The target is a phosphoenolpyruvate--glycerone phosphotransferase from Bacillota.

Target sequence: MVGIVLVSHTPKIAEGTLELIKQMTGEKVIMEIAAGTCDNRLGTDPVLIGEKIRKADTGDGVIVIVDLGSSIMSTEVAIESLEEPTRSRAAIADAPFVEGAIAAAMEASFGKGLQDVKMPPKTRGV

Starting binder sequence: PSLTKDELRRFLDLIGIKDPKRVDEVVEEYIQNGKISEKNLERLKDEADNPLVDIMLDYLKSYMQ

All structures and effects on binding described here are computed, and none has been measured.

The first step makes the substitution P1Q at the binder's N-terminus, where the proline rests against target P121. The prediction is essentially unchanged, so the starting sequence remains the working design. Q1 only grazes P121, which suggests that this contact at the tip of the chain contributes little.

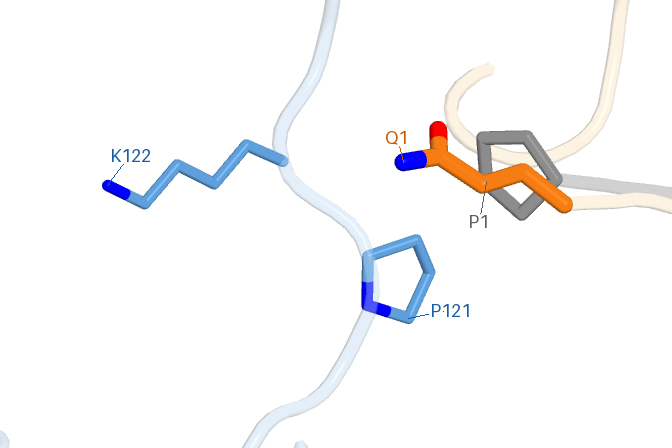
P1Q beside target P121 and K122, with the old side chain in gray, the new one in orange and target residues in blue. The close-ups each come from a single predicted structure, whose polar contacts are dashed; a bond that most other predictions lack is treated as absent in the text.

Step 2 tries M56L in binder helix 4, where the methionine lies against target M24 and M106. The variant comes out behind in the prediction and is dropped. It has no reliable placement on the target, so its contacts cannot be read. Leucine is also hydrophobic, but it is shorter and branched, and may be unable to settle against both target methionines as a flexible chain can.

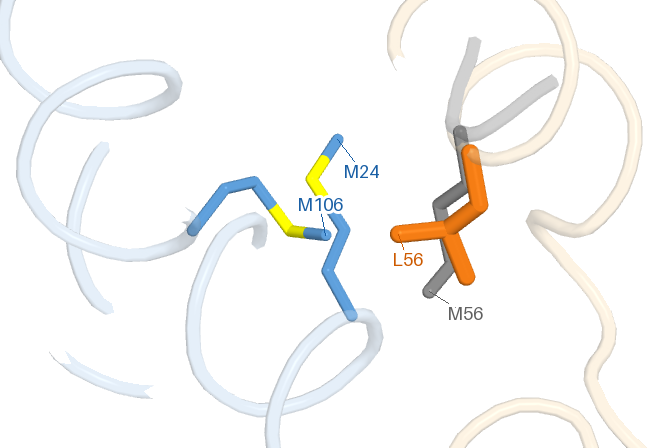
M56L with target M24 and M106.

Step 3 is Y59Q, also in helix 4. The tyrosine touches target A103, M106 and K122 and forms a hydrogen bond with E107. This substitution is predicted to destabilize the complex severely, and Y59 stays. No well-defined binding arrangement emerges. Glutamine can form hydrogen bonds, but it probably lacks the surface and reach to cover the nonpolar residues while also engaging E107.

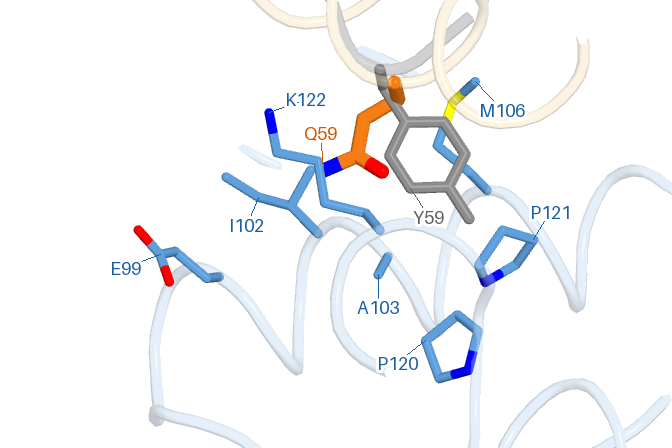
Y59Q among target residues including A103, M106 and K122.

Step 4 combines L3A, F11E and L52I. In the working design, loop residue L3 touches target F110, F11 in helix 1 sits against M106 and F110, and loop residue L52 meets target L20, Q23 and M24. The trio falls far behind in the prediction and is discarded. Its position on the target is uncertain. Placing a charged glutamate against two hydrophobic side chains is a plausible cause, but the effects of the three substitutions cannot be separated.

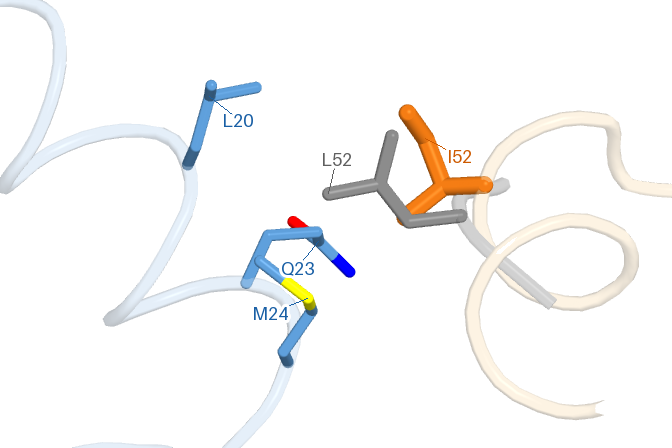
L52I near target L20, Q23 and M24, with the variant laid onto the earlier design's pose.

Step 5, K39E, reverses a charge in binder helix 3, at a position with no lasting target contact. The two designs come out level in the prediction, and K39 is retained. The glutamate does not engage the target either, which probably explains why the sign of the charge matters so little here.

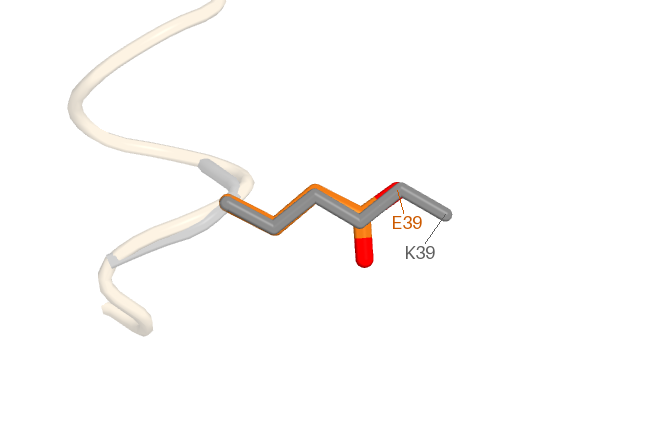
K39E, with no target residue close enough to be drawn.

Step 6 brings together S2K, L52V and V53P. Binder S2, in the N-terminal loop, just brushes target K112, L52 contacts target L20, Q23 and M24, and V53 in helix 4 has no consistent partner on the target. The set is predicted to destabilize the complex greatly and is not kept. The variant cannot be placed with confidence. Proline restricts the backbone and could disturb the start of helix 4, while valine shortens the reach of position 52, but neither is tested alone.

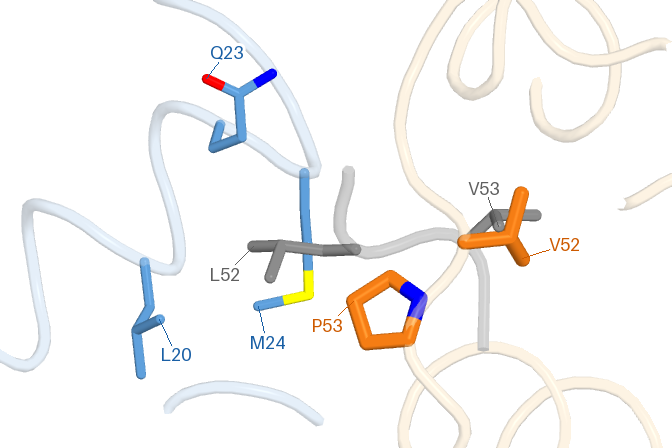
L52V and V53P near target L20, Q23 and M24, with the variant superimposed on the earlier design's pose.

Step 7 makes L14M in binder helix 1, where the leucine touches target T25. This variant comes out ahead in the prediction and becomes the working design. M14 keeps T25 and also reaches target S109, and elsewhere binder N50 gains a hydrogen bond to the backbone of target M24. The longer, more flexible side chain seems suited to spanning the two target helices that carry T25 and S109.

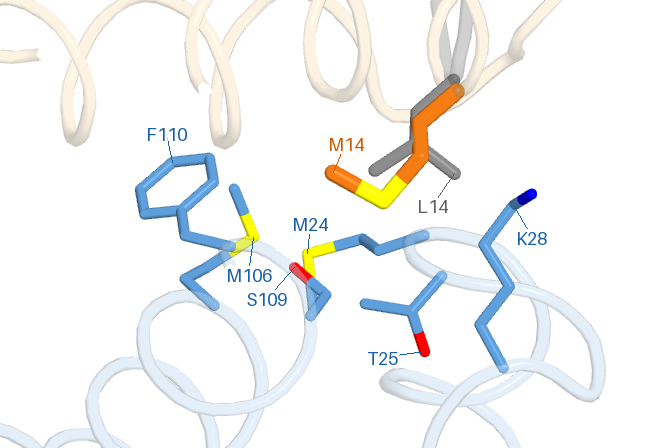
L14M among target residues including T25, K28, S109 and F110.

Step 8, F11Y, adds a hydroxyl to the helix 1 ring that lies against target M106 and F110. The prediction puts it far behind the working design, so F11 stays. There is no dependable model of how Y11 meets the target. A likely explanation is that the ring occupies a snug, nonpolar site, where a hydroxyl would be crowded or would give up water without finding a hydrogen-bond partner.

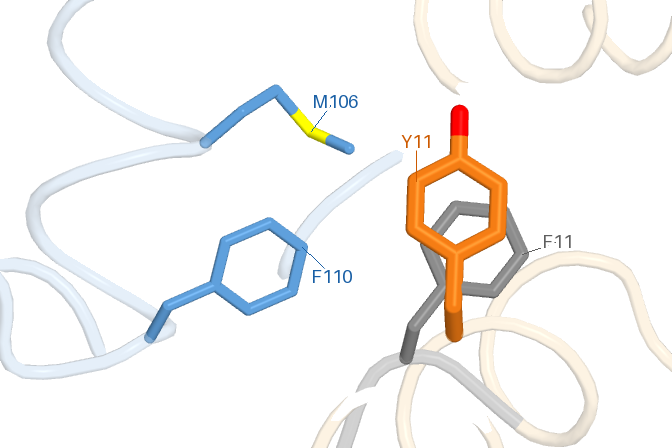
F11Y with target M106 and F110.

Step 9 tries Y59I. In the working design, this helix 4 tyrosine covers target A103 and M106 and hydrogen-bonds to E107. A large destabilization of the complex is predicted, and the substitution is rejected. The bound arrangement is again unresolved. Isoleucine is hydrophobic but short and has no polar tip. Taken with Y59Q, this suggests that neither polarity nor hydrophobicity alone can replace the tyrosine.

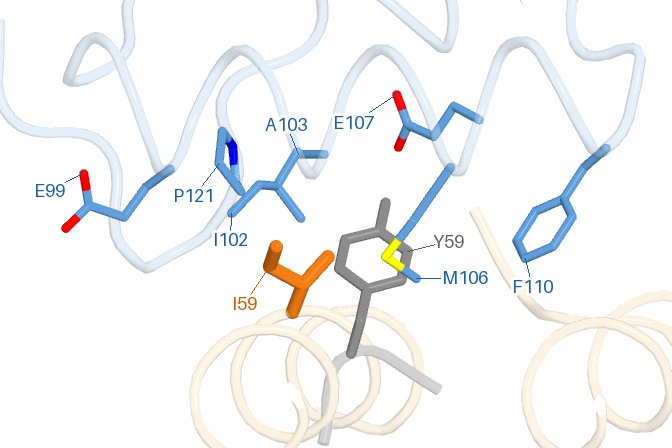
Y59I among target residues including A103, M106 and E107.

Step 10, Y59W, replaces the same tyrosine, with its contacts to target A103, M106 and E107, by a larger aromatic residue. It comes out behind in the prediction, though by less than glutamine or isoleucine, and Y59 is kept. W59 preserves the hydrogen bond to E107 and the contact with M106, but trades A103 for F110.

The rest of the interface shifts too. Binder M14 gains target M106 and F110, and binder I55 gains I102. Meanwhile binder L3 loses F110, binder E7 no longer rests against K112, and binder D13 loses a salt bridge to target K28. Tryptophan appears to offer suitable chemistry, with a bulk that forces its neighbors to readjust at a net cost.

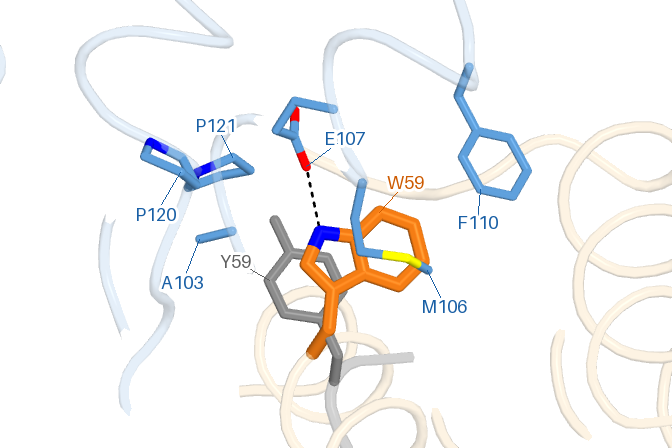
Y59W among target residues including A103, M106, E107 and F110.

Step 11 combines N50P, S62V and Y63L. Binder loop residue N50 hydrogen-bonds to the backbone of target Q23 and M24. In helix 4, S62 touches target P121, while Y63 lies against E107, F110 and P121 and hydrogen-bonds to E107. Together these substitutions are predicted to destabilize the complex sharply, and none is carried forward. No convincing placement is found. Proline and leucine cannot make the side-chain hydrogen bonds of the residues they replace, which may explain the loss, although no single substitution can be blamed.

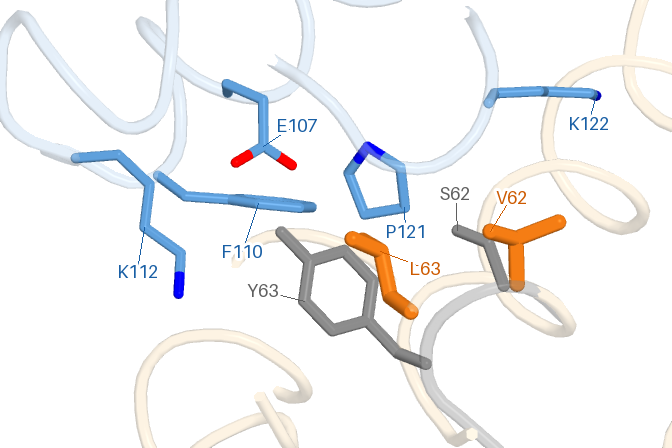
Y63L and S62V with target E107, F110, K112, P121 and K122.

Step 12 is P20S in binder helix 2, where the proline makes no sustained contact with the target. Predicted binding is about the same, and the working design keeps P20. The serine also stays off the interface. Binder N50 loses its hydrogen bond to the backbone of target M24, so that particular bond probably counts for little.

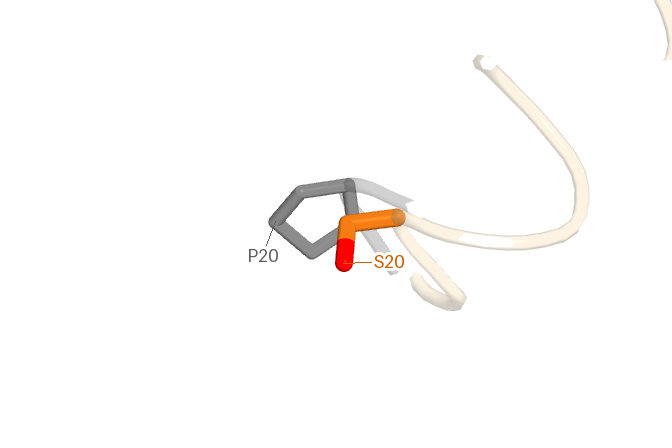
P20S, with no target residue near enough to be shown.

Step 13 makes L52Q in the loop before binder helix 4, where the leucine sits against target L20, Q23 and M24. The substitution is predicted to stabilize the complex and joins L14M in the working design. Q52 keeps those contacts and adds a hydrogen bond to Q23. This part of the target mixes polar and nonpolar groups, and glutamine likely suits both: its methylene groups maintain the packing while its amide pairs with the target glutamine.

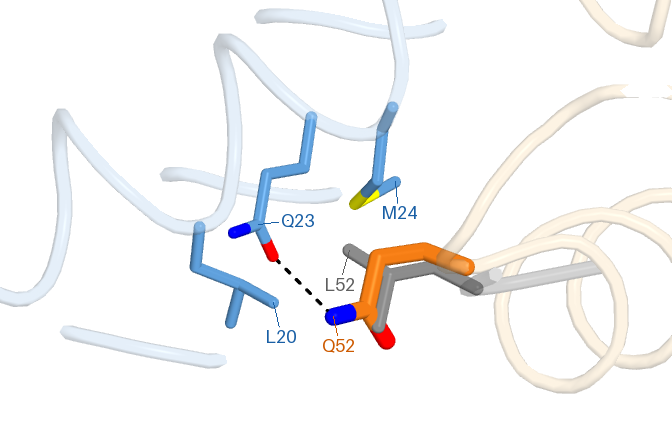
L52Q with target L20, Q23 and M24.

Step 14 applies P1Q to the updated working design, whose N-terminal proline still touches target P121. The variant comes out neither ahead nor behind in the prediction and is not adopted. This time Q1 does rest against P121. Since the outcome matches step 1, how closely this residue meets the target seems to matter little.

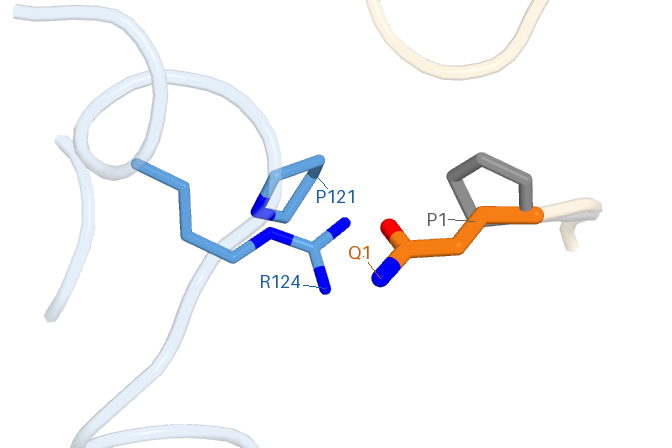
P1Q with target P121 and R124.

Step 15 tries F11M in helix 1, replacing the ring that contacts both target M106 and F110. It is predicted to destabilize the complex, so the phenylalanine remains. M11 holds on to M106 but loses F110. Methionine is tolerated better than tyrosine, consistent with a site that needs a nonpolar side chain, but it apparently lacks the broad, flat surface needed to cover both partners.

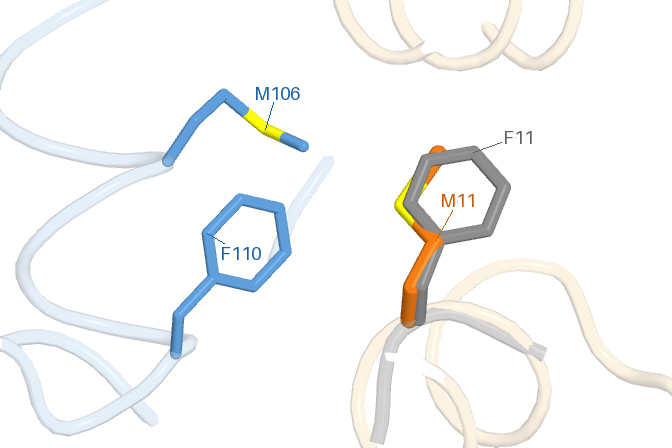
F11M with target M106 and F110.

Step 16 combines P1Q, L8M and R10K. Binder P1 touches target P121, and in helix 1, L8 has no regular target contact while R10 leans on target F110. The combination comes out ahead in the prediction, and all three substitutions enter the working design. K10 still lies against F110 and now hydrogen-bonds to its backbone, whereas neither Q1 nor M8 keeps a steady hold on the target. Binder M14 also gains F110, and binder Y63 gains a hydrogen bond to target K112.

F110 lies at the end of a target helix, where a backbone carbonyl can be free to accept a bond from lysine. That makes R10K a plausible contributor, especially as P1Q alone changes little. However, M8 could alter the binder's internal packing, and the credit belongs to the group.

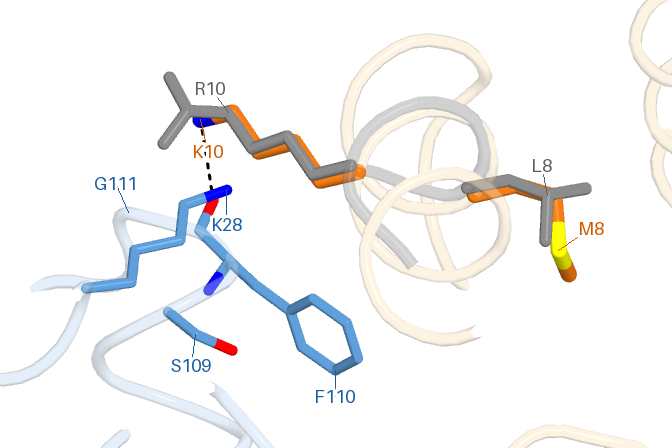
R10K and L8M with target K28, S109, F110 and G111.

This working design is the best overall. It carries P1Q, L8M, R10K, L14M and L52Q, and comes out far ahead of the starting binder in the prediction.

Final binder sequence: QSLTKDEMRKFLDMIGIKDPKRVDEVVEEYIQNGKISEKNLERLKDEADNPQVDIMLDYLKSYMQ

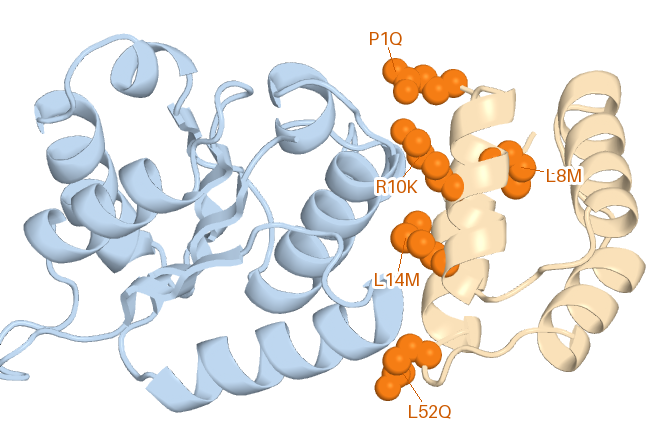
The whole final complex, with the target in pale blue, the binder in pale orange and the side chains that differ from the start as orange spheres.

The predictions favor a binder that covers the target's hydrophobic M24, M106 and F110 with closely fitting side chains. Three binder positions have the clearest requirements. Position 11 does best with phenylalanine, a nonpolar ring against M106 and F110. Position 56 prefers flexible methionine to leucine against M24 and M106. Position 59 favors tyrosine, which combines ring packing with a hydrogen bond to target E107.

Around this core, the predictions reward side chains that keep existing contacts and add another: methionine at 14 to reach from target T25 to S109, and glutamine at 52 to hydrogen-bond with target Q23. Lysine at 10, bonded to the backbone of F110, is favored as part of a combination. Binder N50 and Y63 supply further hydrogen bonds, and binder E7 forms a salt bridge with target K112, though none of these three is tested alone.

The changes to avoid, according to the predictions, are a polar group or a non-aromatic chain at 11, leucine at 56, and either losing or enlarging the ring at 59. Prolines at 50 and 53 and the beta-branched isoleucine and valine at 52 also deserve caution, although they appear only within unfavorable combinations. The single substitutions tried at binder positions 1, 20 and 39 leave predicted binding about where it was.